# A helical and sheet-built minibinder against an actinomycete tyrosine phosphatase

One leucine near the target's C-terminus defines this site. It is greasy and exposed, and the starting binder gathers side chains around it from a helix, a loop and two β-strands. The target is a conventional protein tyrosine phosphatase from Actinomycetes, possibly one domain of a longer protein. Enzymes of this family remove phosphate from tyrosines in other proteins.

Target sequence: MESVVVTAEFDLVQTLLRLPGHGPDAGVEHHVWPIPDGPLDGTQLAGVIRLAQAAAEALDDGRRVLVRCYHGYNRSGLVVAHALVRRGHTAERAIRLIRSRRSPWALHNELFVDYLRAGLPTARLLEELAE

Starting binder, 82 residues: RARAEARFRRAFRLIQNVLDAEFDGVTFRLRPRRLGDGSRRAYATVELNGHTITIFFIFDDNDRVVDIFAHRDDDDDDFPFP

That leucine is the target's L126. In the starting model, the binder's L19, F23, V46, L48, I53 and I55 all rest against it. The binder's first helix also runs along the target's Y115, G119 and T122, and its E22 forms a salt bridge with the target's R86. Around this greasy center lie charged target residues: E110, D114, R117 and E127.

Nothing here was tested at the bench; every effect on binding is a model's prediction. Each mutant below is compared with the reference, meaning the best design so far.

## 1. A2S and L14A

This mutant pairs A2S, in a loop, with L14A, on the first helix. It is predicted to stabilize the complex relative to the starting design, so both swaps carry forward. Binder residue 2 has no steady target contact before or after. At position 14, alanine still touches the target's D114 and Y115, as leucine did. Nearby, the binder's R10 gains salt bridges to the target's E110 and D114. A smaller residue 14 may leave more room for that arginine, though the two swaps were not separated.

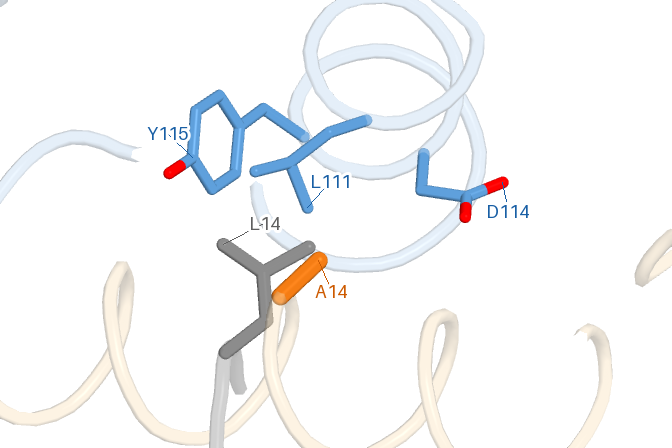
Close-up of L14A, with the old side chain in gray, the new one in orange and the target's L111, D114 and Y115 in blue. Dashes in these pictures mark polar contacts in a single prediction; the text goes by what most predictions agree on, which may be fewer bonds.

## 2. R40D, H51L, F57Y and I68V

Four swaps come together here: R40D in a loop, H51L and F57Y on the second strand, and I68V on the third. The model expects them to help binding, and the mutant becomes the reference. Residues 40 and 51 make no steady target contact in either version. F57 only grazes the target's T122, whereas Y57 hydrogen-bonds to it. V68 keeps the target's P121 but gives up A118 and L125. The tyrosine's added hydroxyl is a plausible source of the gain, but the other three swaps could contribute too.

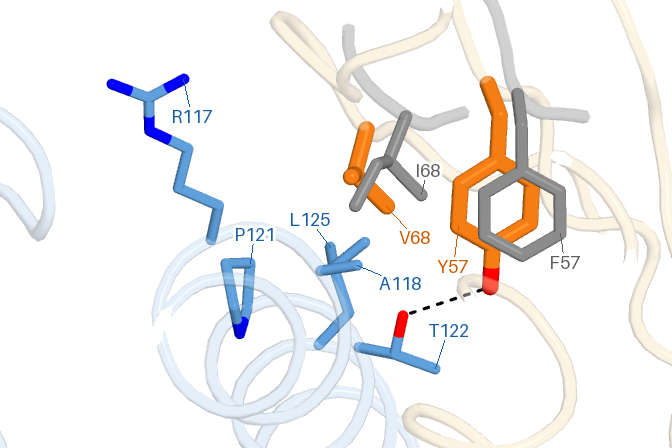
Close-up of F57Y and I68V beside the target's R117, A118, P121, T122 and L125.

## 3. R10D and E22K

Both swaps reverse a charge on the binder's first helix: R10D near its start and E22K near its end. The predicted effect is about neutral, and the reference stays as it was. R10 had a salt bridge to the target's D114, which D10 hardly meets. E22 had one to the target's R86 and sat uneasily near the acidic E127. K22 turns this around, coming close to R86 with a like charge while resting against E127 and A123. That more favorable charge pairing with E127 may offset some of the losses, though the pair cannot be split.

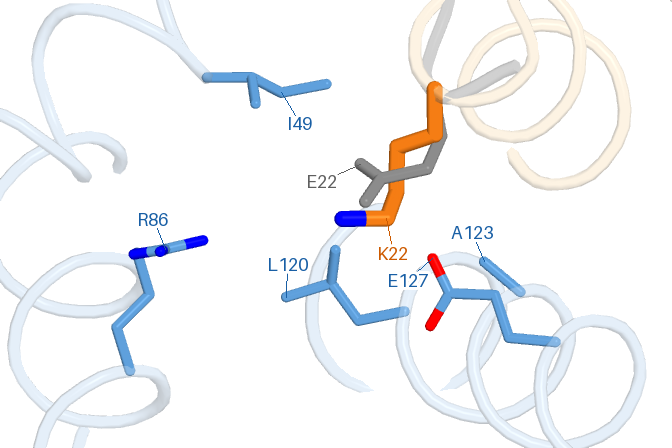
Close-up of E22K with the target's I49, R86, L120, A123 and E127.

## 4. F23K and R64P

F23K changes the loop just after the first helix, and R64P changes a loop further along the binder. Together they are predicted to destabilize the complex severely, and neither is kept. In the reference, F23 lies against the target's A123, L126 and E127, while R64 sits near R117, a like charge. The mutant's modelled placement is too uncertain to read new contacts from. Lysine lacks the broad aromatic surface that phenylalanine offers L126, which may be costly, but R64P could share the blame.

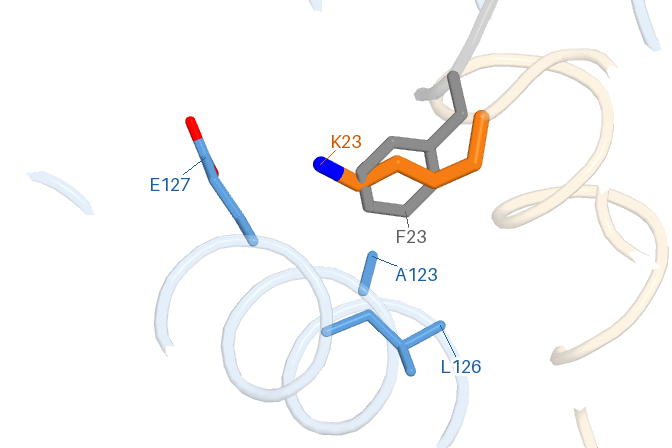
Close-up of F23K with the target's A123, L126 and E127.

## 5. V18N and L48Q

Here two greasy residues become polar: V18N in the middle of the first helix and L48Q on the first strand. The mutant is expected to hurt binding badly, so the reference is unchanged. V18 contacts the target's Y115 and G119, and L48 contacts A130. No reliable arrangement of the mutant complex emerges, so the fate of those contacts is unknown. Both swaps put an amide where the binder had offered a hydrocarbon surface, a likely mismatch at either position or both.

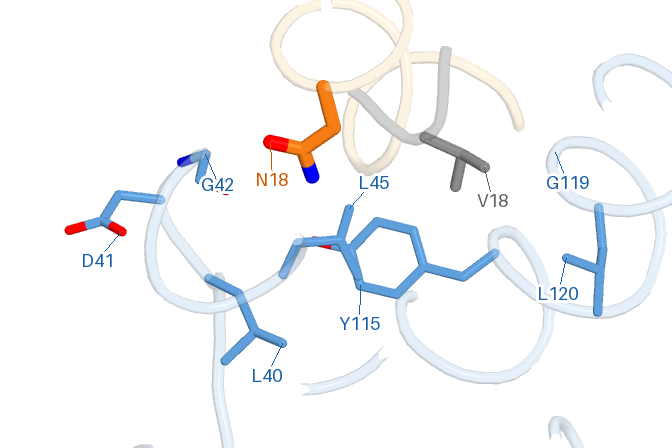
Close-up of V18N, laid onto the earlier design's pose, with the target's L40, D41, G42, L45, Y115, G119 and L120.

## 6. A14L and I53V

A14L restores the starting leucine on the first helix, and I53V trims a side chain on the second strand. Relative to the reference, the pair is predicted to destabilize the complex, and it is dropped. L14 touches the same target residues as A14, D114 and Y115. V53 rests on the target's L129, while I53 had only brushed L126 and L129. The binder's R64 also picks up a contact with E110. These contacts do not explain the loss, and which swap matters more remains open.

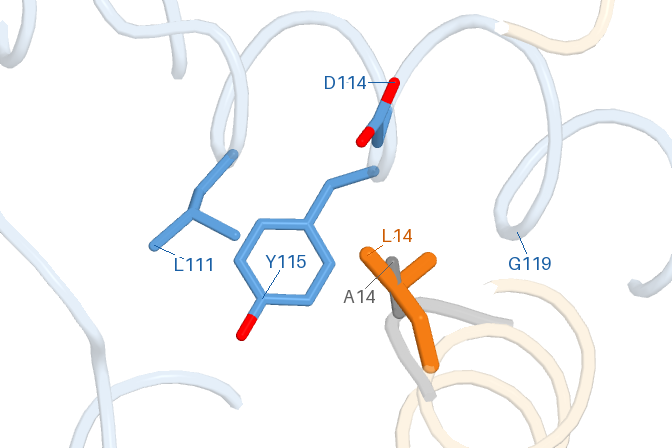
Close-up of A14L with the target's L111, D114, Y115 and G119.

## 7. I55A and Y57I

Both swaps fall on the binder's second strand: I55A removes bulk, and Y57I removes a hydroxyl and an aromatic ring. Binding is expected to suffer greatly, and the reference stands. I55 rests on the target's L125 and L126, and Y57 hydrogen-bonds to T122. The model cannot place the mutant dependably. Isoleucine has no group to make that hydrogen bond, and alanine offers the leucines far less surface, so either change could plausibly contribute.

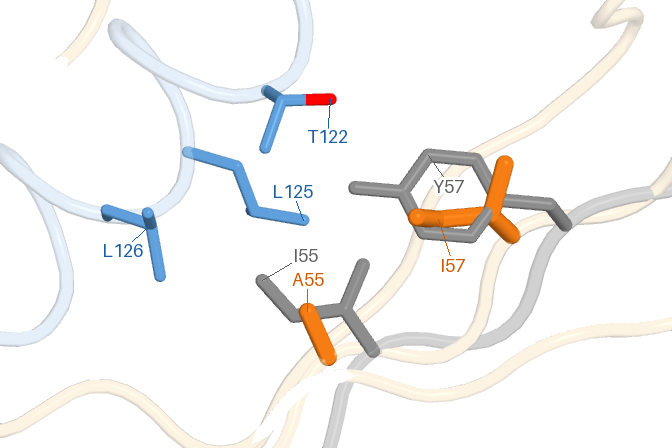
Close-up of I55A and Y57I with the target's T122, L125 and L126.

## 8. I15L, N17D, V18R and R31P

Three of these swaps, I15L, N17D and V18R, crowd the middle of the first helix, and R31P lies in a loop. The mutant is predicted to destabilize the complex by a wide margin and is not carried forward. I15 touches the target's A118, G119 and T122; V18 covers Y115 and G119; N17 makes only fleeting contact with L45 and Y115; R31 has no steady contact. The new pose is unreliable. V18R is a reasonable suspect, since it puts a long, charged side chain where a compact greasy one sat, but four swaps at once prove nothing about one.

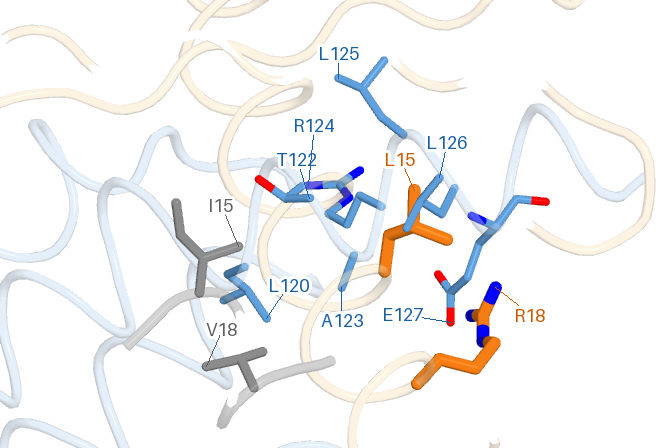
Close-up of I15L and V18R, laid onto the earlier design's pose, with the target's L120, T122, A123, R124, L125, L126 and E127.

## 9. I15S

A single swap, I15S, changes the helix face next to the target's T122. It is predicted to stabilize the complex, and the mutant becomes the new reference. I15 had contacted A118, G119 and T122; S15 keeps T122 and adds a hydrogen bond to it. Around it, the binder's Y57 gains A118 and V65 gains R117, while L19 loses T122, E22 loses A123 and F23 loses L126. The small polar serine probably suits the threonine better than a purely greasy side chain does.

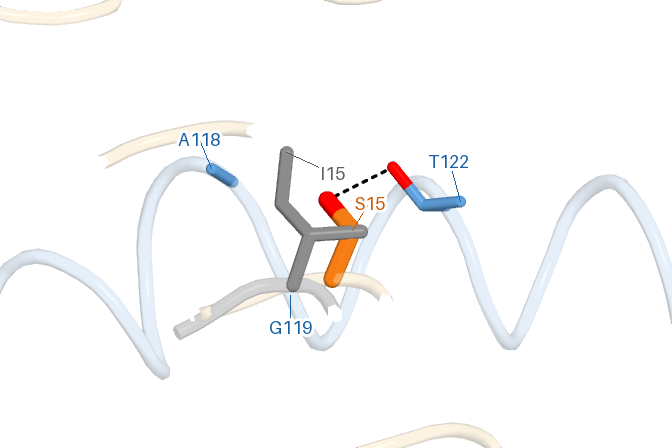
Close-up of I15S with the target's A118, G119 and T122.

## 10. E22A and I55V

E22A strips the charge from the end of the first helix, and I55V shortens a side chain on the second strand. The pair is expected to hurt binding, so the reference remains. E22 touches the target's I49 and bridges to R86, despite the nearby like charge of E127. A22 merely grazes I49 and A123. V55 contacts T122 instead of L126. Losing the salt bridge to R86 is a likely cost, but I55V may add its own.

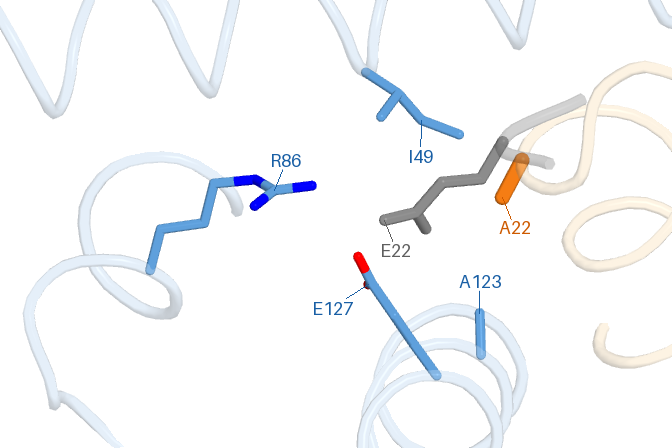
Close-up of E22A with the target's I49, R86, A123 and E127.

## 11. V18H and I55A

V18H alters the middle of the first helix, while I55A cuts back the second strand. This mutant is predicted to be far less stable in complex than the reference, and it goes no further. V18 had contacted the target's Y115 and G119, and I55 had contacted L126. The modelled pose is too unsure to show what replaces them. Histidine is more polar than valine, and alanine is much smaller than isoleucine, so greasy contact may be lost at both places.

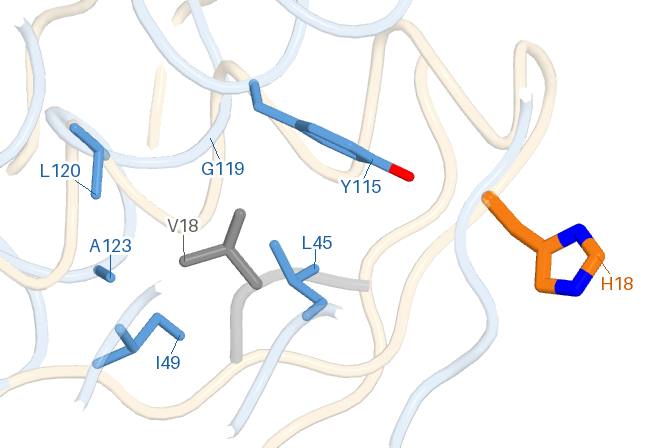
Close-up of V18H, laid onto the earlier design's pose, with the target's L45, I49, Y115, G119, L120 and A123.

## 12. S15A

S15A, made alone, keeps residue 15 small but removes its hydroxyl. The model predicts that this destabilizes the complex, and the reference keeps its serine. A15 still touches the target's T122, but the hydrogen bond is gone. The binder's Y57 also loses A118, while L19 gains T122 and R72 gains L129. Because serine and alanine are close in size, the missing hydrogen bond is the simplest explanation.

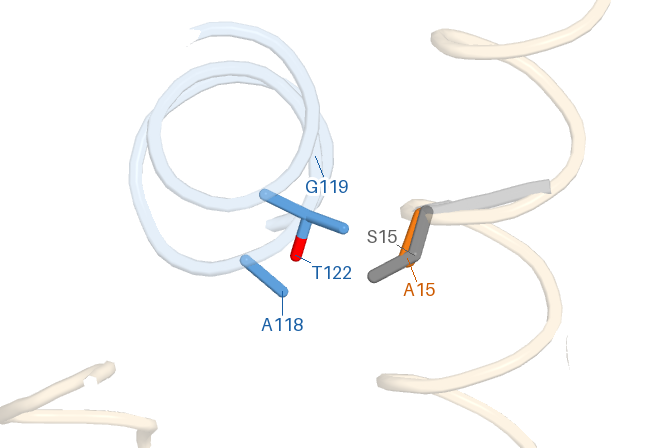
Close-up of S15A with the target's A118, G119 and T122.

## 13. V46R

V46R places a long, positively charged side chain on the binder's first strand. Made alone, it is expected to hurt binding severely, and it is rejected. V46 rests against the target's L126, at the center of the greasy patch. With arginine there, the model no longer settles on a dependable pose. A charge facing a leucine gains little and must give up water, which probably makes this a poor exchange.

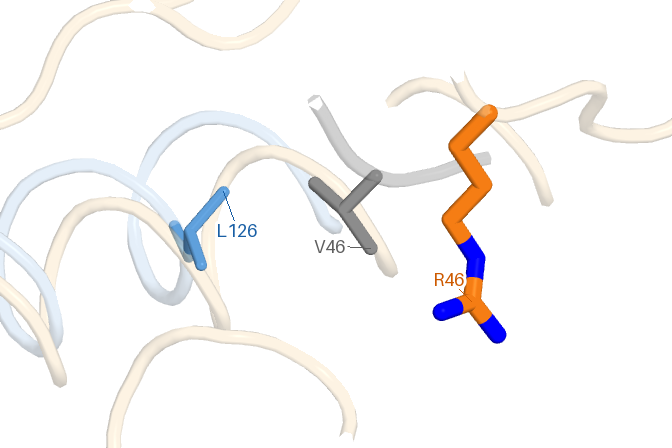
Close-up of V46R, laid onto the earlier design's pose, with the target's L126.

## 14. N17A and F56A

Two trims to alanine are paired: N17A on the first helix and F56A on the second strand. The mutant is predicted to stabilize the complex, and it replaces the reference. Neither site gains a contact. Residue 17 just skims the target's L45 and Y115 in both versions, and residue 56 has no steady contact in either. The interface therefore offers no explanation, and the benefit cannot be assigned to one swap.

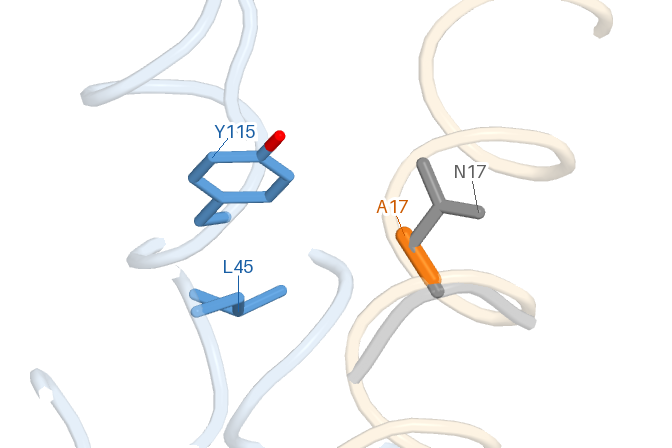
Close-up of N17A with the target's L45 and Y115.

## 15. R10Y, E22D, V46A and V68M

This mutant combines R10Y and E22D on the first helix, V46A on the first strand and V68M on the third. It is predicted to destabilize the complex strongly, so the reference holds. Y10 abandons the salt bridges to the target's E110 and D114 for P39 and L111, plus a hydrogen bond to the backbone of L40. D22 keeps the bridge to R86 but loses I49. A46 still touches L126, and M68 exchanges L125 for T122. The binder's S15 also loses its hydrogen bond to T122. Uncharged tyrosine cannot replace arginine's pairing with the acids, one likely cost among several.

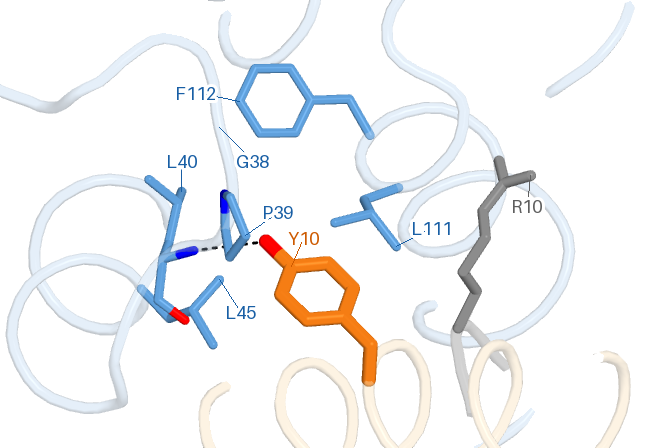
Close-up of R10Y, with the old binder laid onto the new pose, and the target's G38, P39, L40, L45, L111 and F112.

## 16. E22L

E22L, a lone swap, replaces the acid at the end of the first helix with a greasy side chain. It is expected to hurt binding, and glutamate stays. L22 retains the target's I49 but has no salt bridge to R86. Elsewhere the binder's L19 and I55 gain T122 and F23 gains L126, while V18 loses Y115, F28 loses L126 and L48 loses L129. The lost charge pairing probably outweighs any relief from the repulsion near E127.

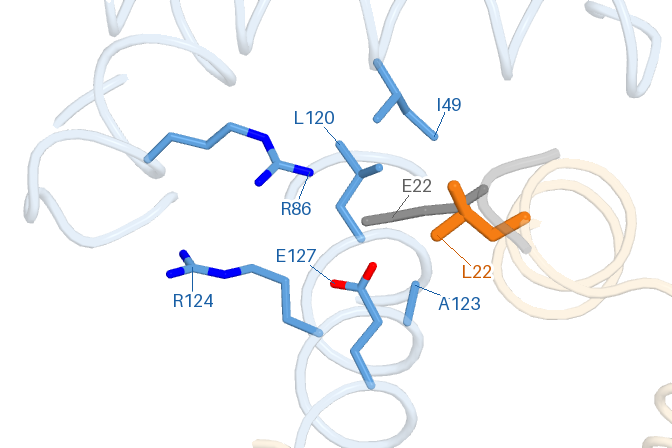
Close-up of E22L with the target's I49, R86, L120, A123, R124 and E127.

## The final design

The best design is the mutant that added N17A and F56A. It is predicted to bind far better than the starting design, and its modelled interface is confident.

Final binder sequence: RSRAEARFRRAFRASQAVLDAEFDGVTFRLRPRRLGDGSDRAYATVELNGLTITIAYIFDDNDRVVDVFAHRDDDDDDFPFP

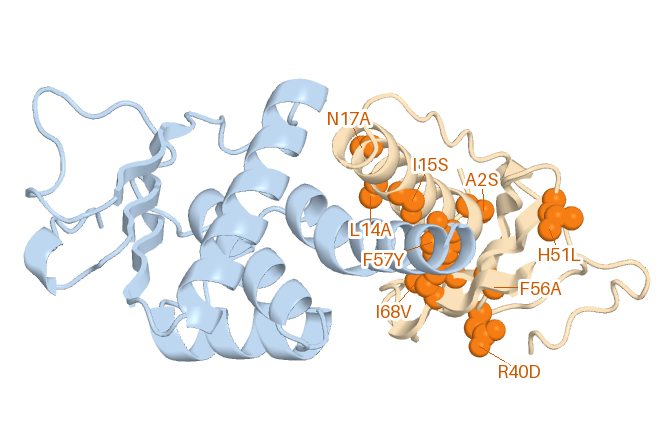
The whole final complex, with the target in pale blue, the binder in pale orange and the side chains that differ from the start as orange spheres.

## What this target wants from a binder

The predictions favor a greasy center with a few well-placed polar and charged contacts around it. Around the target's L126, binder positions 46, 48, 53 and 55 form the strand side of the interface. The clearest warning is V46R, which fails badly on its own. Polar or shortened residues at 48 and 55 appear only in losing mutants, always with other swaps, so keeping leucine and isoleucine there is sensible but not proven. F23 deserves the same cautious protection.

On the helix, position 15 gives the cleanest lesson. Serine beats both isoleucine and alanine in single swaps, consistent with a small side chain that can hydrogen-bond to the target's T122. Position 18 sits by Y115 and G119, and asparagine, arginine and histidine there all accompany large predicted losses, so a compact greasy valine looks safest, though none was tried alone. At 14, the predictions lean toward alanine over leucine, again only in combinations.

Charge matters at the edges. R10 suits the acidic E110 and D114. E22 suits R86, and losing its charge to leucine alone is predicted to hurt. The near-neutral R10D and E22K pair is a reminder that charge swaps can partly compensate. Y57 is worth keeping for its hydrogen bond to T122, and V68 for its fit against P121 and L125, though neither was isolated.

Avoid burying charge against L126, removing the partner of R86, or filling the space beside T122 with a purely greasy side chain. Finally, contacts are not the whole story: N17A with F56A is predicted to help without changing any contact at either site.